The target was a zinc finger domain containing protein, or possibly one domain of it.

Target sequence: MSNSSQSHSEAPSPAGSERPATDARPAKPPRIRVSKDGPYLVSGSVPLSKKTIGTNAKRESVAWLEDGPIEAPATYALCRCGHSATKPFCDGSHTRLGFDGSETADRAEYITRAQLYPGSAMSLSDDETLCAFARFCDPHGQIWSQPPATDDPSRAQQFVAQANACPGGRLVAWDNRTGKPIETHHDPEISVIEDPAEGVSGPLWVQGGITVEAGDGFVYERRNRVALCRCGQSQNKPFCDGTHASIGFKDGL

Starting nanobody, numbered sequentially along the chain: QVQLQESGGGLVQAGGSLRLSCAASGSDFFLHSLDWDRQAPGKQRELVATIYFNGYAKYADSVKGRFTISRDNAKNTVYLQMNSLKPEDTAVYYCNALVSFTGGRREKYWGQGTQVTVSS

Here is the predicted structure of the unmutated complex.
């Protein structure tokens, strides 16, 4: 399918109204711009999908369930205020409601904020301010107990998988020998999260190193996993802080 | 429980180079980050450079382009390569480290300092 799309000013674009880019032009890099008091403006033909947190009998988060693609053009606008009638896409409600989208997240590099939990072969870093309340850290006696056992290959494999399931990038596994992160590779993608165990809808899960630009032009640290607030009430905007769960956020998808 | 040992200080002429080392020793610790600070006579202590576990480094503006901080995780040692030294770089250089232990407990440790004197 050939699409044609041109750059816009910072005004938000309604979902599905952007013209697809033509197939003859180089693909634009994936990008999310946080508009002032408005939606996320997505460009670069980023796939959009729905994913559900799957739980075991103890209600621990153990899997990501794929619920399939959501149709989106090459450029689109995602609701950040939590009140769009056409979720996940922006419908302009942020203006009518006077949404305060002030970005308060710390702009320092992740590693400078994170606490480190050393282990035998691998270490865990943890920045609690990025908790998206997905609870993948709970199984197996909780992830913080796992680093000492990572000299066992099967325990190391489980630890890495568990850390990488965290959608907010709160938790990172590190190779002690190299100092390098052990990240699951992701192609660029955005997913809306559903969380039936908590009875709520969750944040936007941003995967694959997509650039996130603040409303004032600052470029946030590029990270493989990012959770963006879409309930409108995070105290760590634009990033999710789990507030969607406390307020019972639902988007009807 | 963790000790930091600076070395590599000394007297050098302006335009010269020195390499400082900070070696961390102890049991069951992990060197999360390390700062080099300096204190000139009559002046307040100032941060010179920081390096994190993953190699991410930050520098004071006064030393950018002249100083390079690096680390060898296997040796628990951090280096400060100081090039194009100027008389105003004369100071006692201190390392201090943020150390992580099993269970996530964190503590700061300080070295004793090493004198760097740059003559004109």
């Amino acid at each position: 399918m050939s699409n044609s799309s041109q750059s816009h000013s910072e005004a938000p674009s309604p979902a599905g109204s952007e013209r697809p880019a033509t197939d003859a032009r180089p693909a634009k890099p994936p990008r999310i711009r946080v508009s002032k008091d408005g939606p996320y403006l997505v460009s670069g033909s980023v796939p959009l999908s729905k994913k559900t947190i799957g739980t075991n009998a103890k209600r621990e988060s153990v899997a990501w369930l794929e619920d399939g693609p959501i149709e989106a053009p090459a450029t689109y606008a995602l609701c950040r205020c939590g009140h769009s009638a056409t979720k996940p896409f922006c419908d302009g409600s942020h203006t009518r409601l006077g949404f305060d989208g002030s970005e308060t997240a710390d702009r320092a590099e992740y590693i400078t904020r994170a606490q480190l939990y050393p282990g035998s072969a691998m270490s865990l870093s943890d920045d609690e301010t990025l908790c998206a309340f997905a609870r993948f850290c709970d199984p197996h006696g909780q992830i913080w107990s796992q680093p000492p056992a990572t000299d066992d290959p099967s325990r190391a494999q489980q630890f890495v998988a568990q850390a990488n399931a965290c959608p907010g990038g709160r938790l990172v596994a590190w190779d002690n020998r190299t100092g390098k992160p052990i990240e699951t590779h992701h192609d660029p993608e955005i997913s809306v999260i559903e969380d039936p165990a908590e009875g709520v809808s969750g944040p936007l899960w941003v995967q694959g190193g997509i650039t996130v630009e603040a409303g004032d032009g600052f470029v946030y640290e590029r990270r493989n996993r990012v959770a963006l607030c879409r309930c409108g009430q995070s105290q760590n905007k634009p990033f999710c802080d789990g507030t969607h769960a406390s307020i019972g956020f639902k988007d009807g998808l | 429980q963790v000790q930091l040992q600076e070395s590599g200080g000394g007297l050098v002429q302006a335009g010269g180079s020195l390499r400082l080392s900070c070696a961390a020793s102890g049991s069951d610790f992990f060197l999360h980050s390390l700062d080099w600070d300096r204190q000139a006579p009559g002046k307040q202590r100032e941060l010179v450079a920081t390096i994190y576990f993953n190699g991410y480094a930050k520098y004071a503006d006064s030393v950018k382009g002249r100083f390079t901080i690096s680390r060898d995780n296997a040796k628990n040692t951090v280096y400060l390569q100081m090039n194009s030294l100027k008389p105003e770089d004369t100071a006692v250089y201190y390392c201090n480290a943020l150390v992580s232990f099993t269970g996530g407990r964190r503590e700061k440790y300080w070295g004793q300092g090493t004198q760097v004197t740059v003559s004109s």

All structures and effects on binding described here were computed, and none was measured.

## Mutant 1: Y52H and G104D

After the swaps Y52H and G104D, the binder was predicted to bind far more loosely. Tyr52, in CDR2, had rested against the target's Ile111 and Thr112, while Gly104, in CDR3, had made a backbone hydrogen bond to the target's Gln115. The mutant could not be placed reliably on the target. Histidine offers less hydrophobic surface than tyrosine, and aspartate restricts a backbone that glycine leaves flexible, so either swap could have been responsible. The starting design remained the running best.

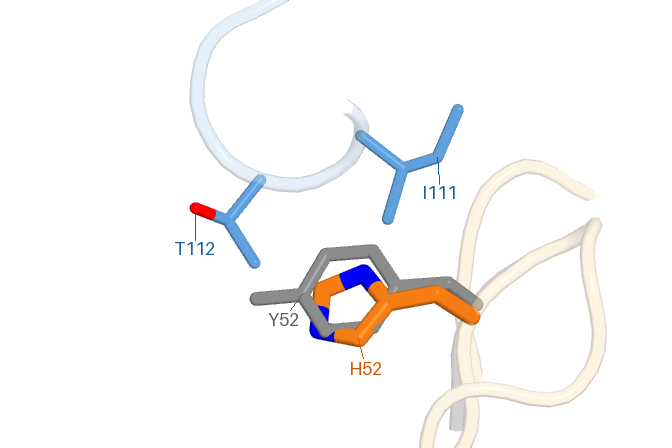
The Y52H swap beside the target's Ile111 and Thr112, with the old side chain in gray, the new one in orange and target residues in blue. Throughout, dashed lines are the polar contacts of just the one model drawn; the description keeps to bonds found in a majority of the models.

## Mutant 2: S100G

Predicted engagement of the target by the S100G variant waned. Ser100, in CDR3, had lain against the target's Leu116 and Pro118, and with glycine there the binding mode became uncertain. Removing the side chain may have left a gap or made the loop too mobile. Serine was kept.

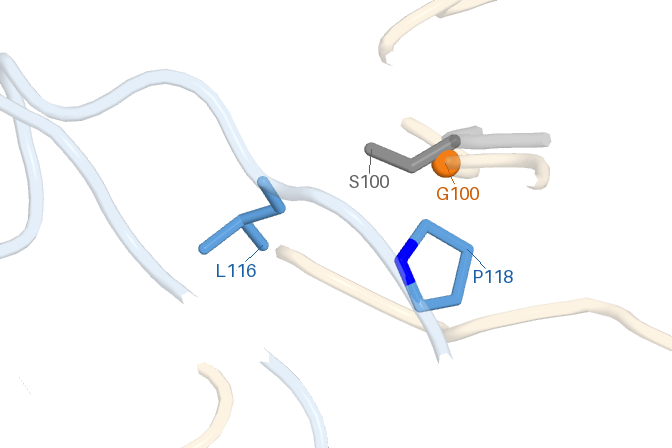
The S100G swap beside the target's Leu116 and Pro118.

## Mutant 3: F30Y and S100L

The binder bearing F30Y and S100L was expected to engage the target much less tightly than the running best. Phe30, in CDR1, had contacted the target's Leu116, Pro118 and Asn176, sharing the leucine and proline with the binder's Ser100. No dependable complex emerged for the mutant. Both swaps added bulk over the same patch, which suggested crowding, although their effects could not be separated. Neither was retained.

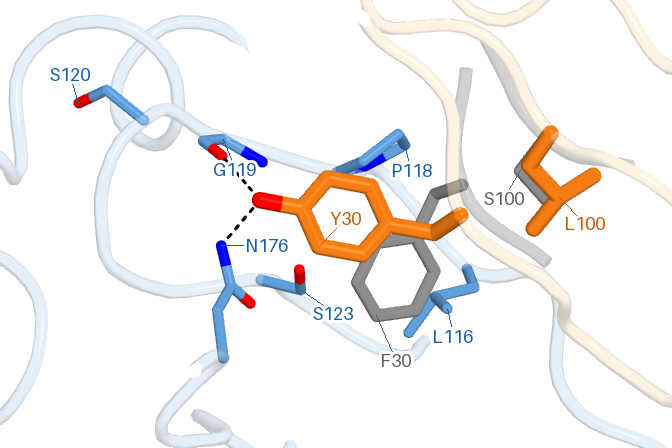
The F30Y and S100L swaps near the target's Leu116, Pro118 and Asn176.

## Mutant 4: R106I

With R106I, modelled binding became far looser. Arg106, in CDR3, had only grazed the target's Ala114 and Gln115, yet the mutant had no well-defined position on the target. Such light contact did not explain so large a loss. The arginine's charge or its influence on loop shape may have mattered, and it stayed in place.

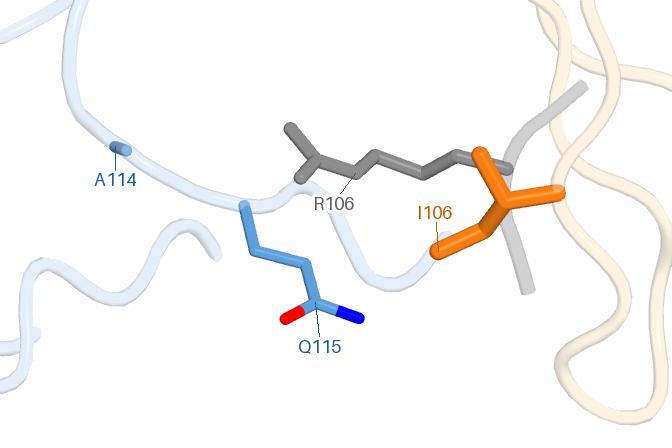
The R106I swap, laid onto the earlier design's pose, near the target's Ala114 and Gln115.

## Mutant 5: F53Y and S100W

Computed engagement by the variant carrying F53Y and S100W fell sharply. Phe53, in CDR2, had sat against the target's Trp174 and Gly179, and Ser100 against its Leu116 and Pro118. The mutant's orientation was left unresolved. A hydroxyl added to the ring at position 53 could have been hard to accommodate, as could a large indole in the space of a serine. Both swaps were discarded.

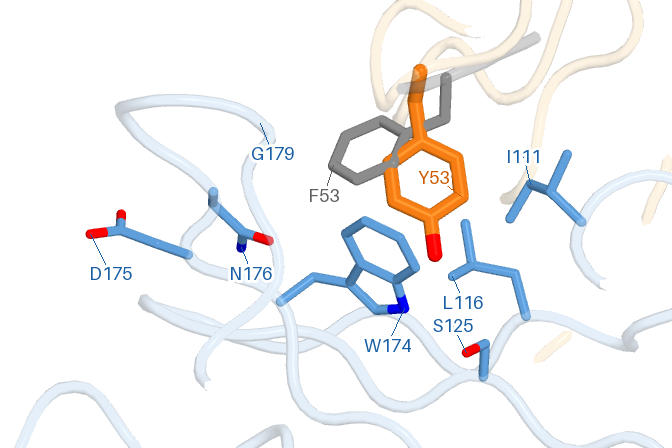
The F53Y swap among target residues including Leu116, Trp174 and Gly179.

## Mutant 6: Y56H and S100L

The binder with Y56H and S100L was predicted to hold the target less tightly than the running best did. Tyr56, in CDR2, had covered the target's Glu109, Ile111 and Thr112, but the mutant's contacts could not be assigned with confidence. Histidine, shorter and mostly uncharged, may have replaced the tyrosine poorly, or leucine may have crowded the target's Leu116 and Pro118. Every mutant that altered Ser100 had now lost ground, though only glycine had been tried alone. The starting design was again retained.

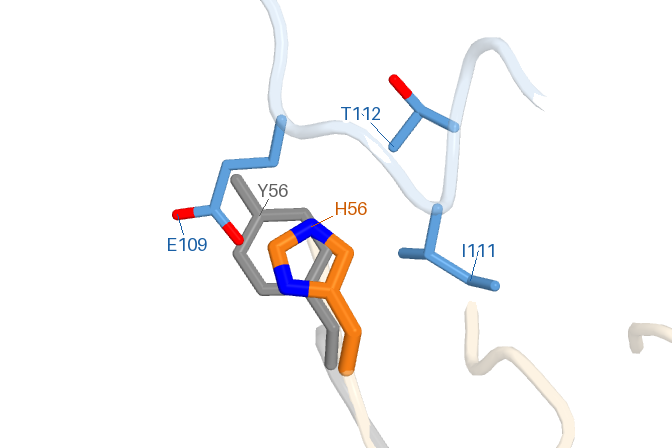
The Y56H swap beside the target's Glu109, Ile111 and Thr112.

## Mutant 7: F30I and Y56K

After F30I and Y56K, the binder was expected to bind more tightly. Ile30 kept the phenylalanine's contacts with the target's Leu116 and Pro118 but no longer reached Asn176. Lys56 gave up the tyrosine's contacts with Ile111 and Thr112 and formed a salt bridge with the target's Glu109. Elsewhere, the binder's His32 gained a hydrogen bond to the backbone of the target's Ile111.

A compact aliphatic side chain plausibly suited the leucine and proline, and a long cationic one the glutamate, but the gain could not be credited to either swap alone. This mutant became the running best.

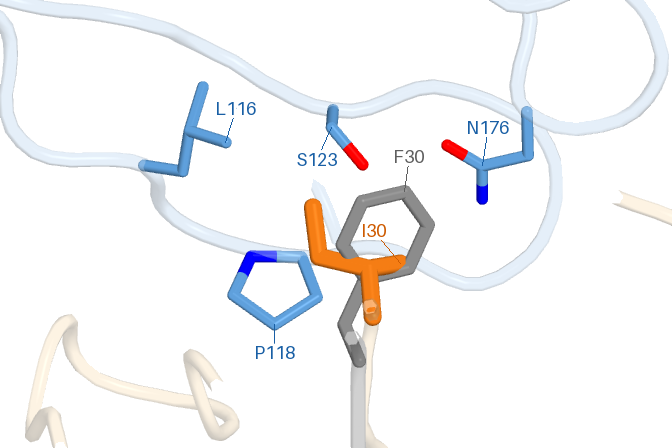
The F30I swap near the target's Leu116, Pro118 and Asn176.

## Mutant 8: T102P

Modelled engagement of the target intensified with T102P. Thr102, in CDR3, had brushed the target's Pro118 and Pro148, and the new proline made only light contact with Pro118. The contacts therefore did not account for the gain. Because proline restricts backbone rotation, it may have steadied the loop in a shape suited to binding. The swap was carried forward alongside F30I and Y56K.

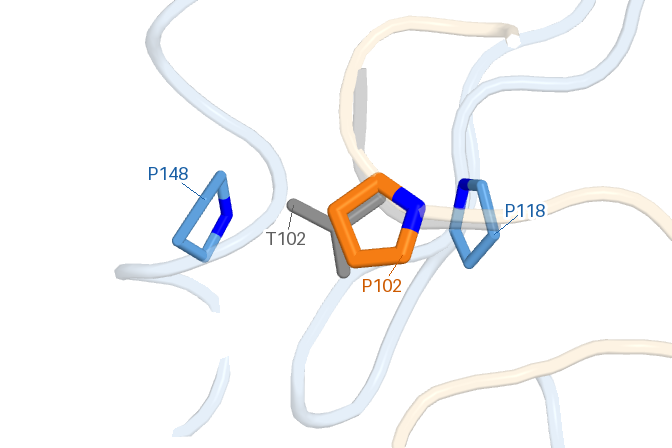
The T102P swap near the target's Pro118 and Pro148.

## Mutant 9: Y52F and N54Y

The binder bearing Y52F and N54Y was computed to engage the target far less tightly than the running best. In CDR2, Tyr52 had met the target's Ile111 and Thr112, and Asn54 had nestled against its Ile111 and Trp174. The mutant yielded no trustworthy arrangement. Loss of the hydroxyl at position 52 and the arrival of a bulky ring at position 54 were both possible causes, and neither swap was kept.

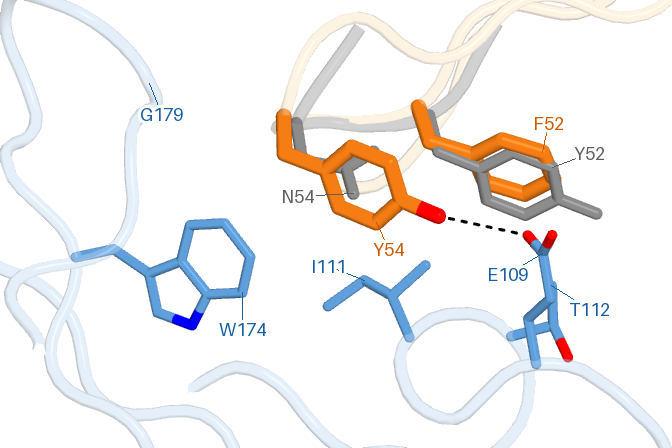
The Y52F and N54Y swaps near the target's Ile111, Thr112 and Trp174.

## Mutant 10: F53W

Following F53W, predicted binding was much looser. In the running best, Phe53 touched the target's Leu116, Trp174, Asn176 and Gly179, and tryptophan touched the same residues, so the contacts alone did not explain the decline. The larger ring may have fitted poorly in a site already filled by phenylalanine, a reading consistent with the earlier mutant containing F53Y. Phe53 was retained.

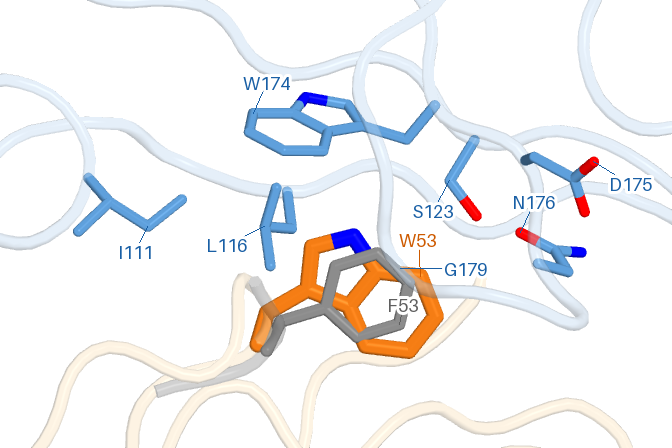
The F53W swap among the target's Leu116, Trp174, Asn176 and Gly179.

## Mutant 11: H32Y and N54M

Expected engagement by the variant with H32Y and N54M dropped steeply. His32, in CDR1, had hydrogen-bonded to the backbone of the target's Ile111 while leaning on Leu116, and Asn54 had adjoined Ile111 and Trp174. No convincing complex was obtained for the mutant. Tyrosine probably could not reproduce the histidine's hydrogen-bond geometry, and methionine replaced a short amide with a longer nonpolar chain. Either could have caused the loss, and both were set aside.

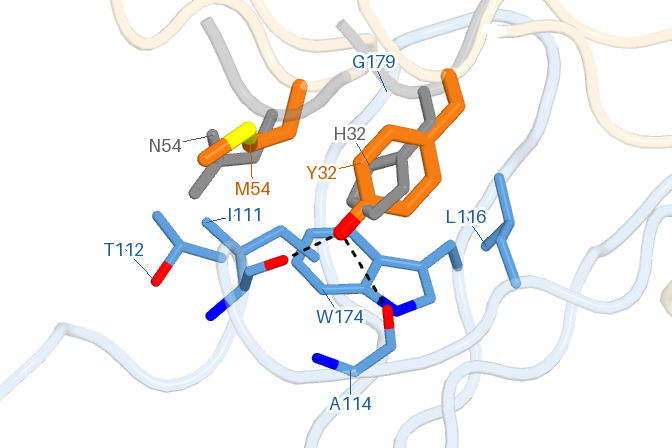
The H32Y and N54M swaps near the target's Ile111, Leu116 and Trp174.

## Mutant 12: K58D

The binder carrying K58D was predicted to grip the target more tightly than the running best did. Lys58, in CDR2, had only skimmed the target's Thr112, and aspartate made no lasting contact at all. The nearby Lys56 of the binder gained contact with Thr112 and lost its salt bridge to the target's Glu109, while still lying against that residue.

Reversing the charge at position 58 may have repositioned Lys56, though the contacts did not show clearly why this helped. The salt bridge was evidently not required for a favorable prediction. This mutant became the running best.

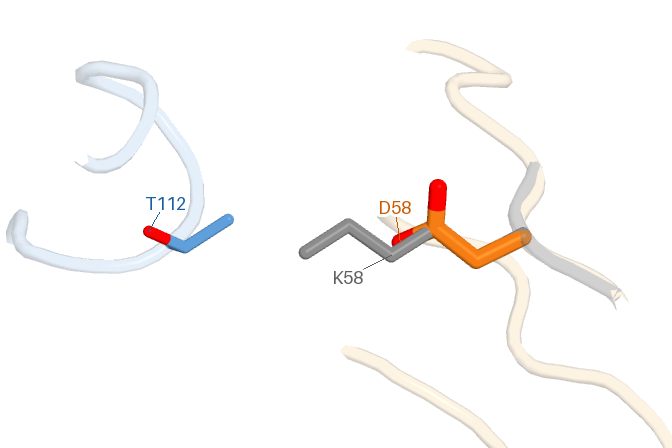
The K58D swap near the target's Thr112.

## Mutant 13: N54L

After N54L, the binder was expected to bind far more loosely. Asn54 had contacted the target's Ile111 and Trp174, and with leucine the binder could no longer be positioned with confidence. Those hydrophobic neighbors might have seemed to invite leucine, but this single swap fared badly, as had the paired swaps introducing tyrosine and methionine. Asparagine's compact polar amide, or its tolerance of tight turn conformations, may have been needed. It was kept.

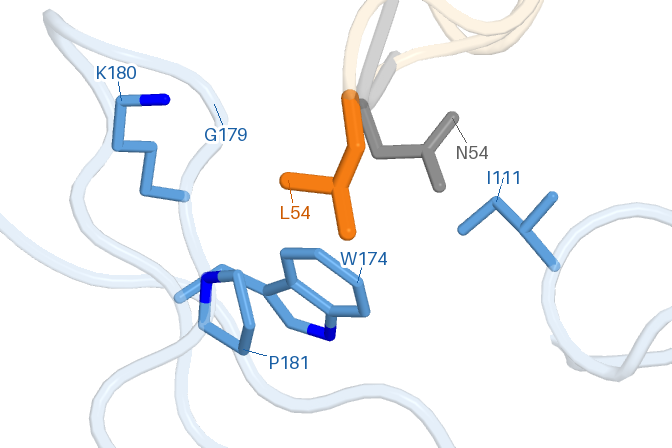
The N54L swap, laid onto the earlier design's pose, near the target's Ile111 and Trp174.

## Mutant 14: I30T and F101D

Computed engagement by the variant with I30T and F101D weakened greatly. Ile30 by then contacted only the target's Pro118, whereas threonine reached both Leu116 and Pro118. Asp101, in CDR3, lightly touched that same pair, as Phe101 had. Elsewhere, the binder's Phe53 lost contact with the target's Asn176, and its framework residue Asn73 with Arg177. Placing polar and charged groups beside a nonpolar patch may have shifted the binder, but the two swaps were not distinguished. Neither was adopted.

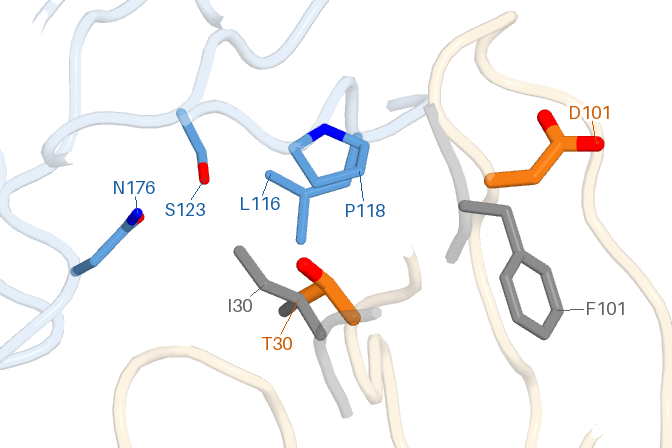
The I30T and F101D swaps near the target's Leu116 and Pro118.

## The resulting design

The best design overall combined F30I, Y56K, K58D and T102P. It was predicted to bind far better than the starting nanobody, with a confidently modelled interface.

Final sequence: QVQLQESGGGLVQAGGSLRLSCAASGSDFILHSLDWDRQAPGKQRELVATIYFNGKADYADSVKGRFTISRDNAKNTVYLQMNSLKPEDTAVYYCNALVSFPGGRREKYWGQGTQVTVSS

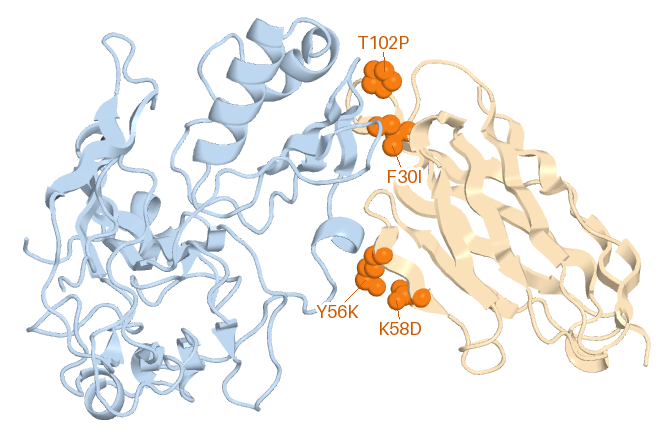
The whole final complex, with the target in pale blue, the binder in pale orange and the side chains that differ from the start as orange spheres.

## What the target asked of a binder

Over the target's Leu116 and Pro118, the predictions favored modestly sized binder residues, with a small serine at position 100 and a nonpolar isoleucine at position 30, the latter adopted together with Lys56. The site bounded by the target's Leu116, Trp174, Asn176 and Gly179 suited the phenyl ring of Phe53. Around the target's Ile111, they favored the aromatic Tyr52 and the compact, polar Asn54, with the long Lys56 reaching Glu109 and Thr112.

Hydrogen bonds completed the modelled interface. The binder's His32 bonded to the backbone of the target's Ile111 and Ala114, Asn73 to that of Asn176, and the backbone of Gly104 to Gln115. At the periphery, the binder's Pro102, Asp58 and Arg106 were preferred despite little or no contact.

The predictions argued against tryptophan at binder position 53, leucine at 54, glycine at 100 and isoleucine at 106. Less certainly, since the swaps came in pairs, they also disfavored replacing His32, Tyr52 or Gly104, and adding bulk or negative charge beside the target's Leu116 and Pro118.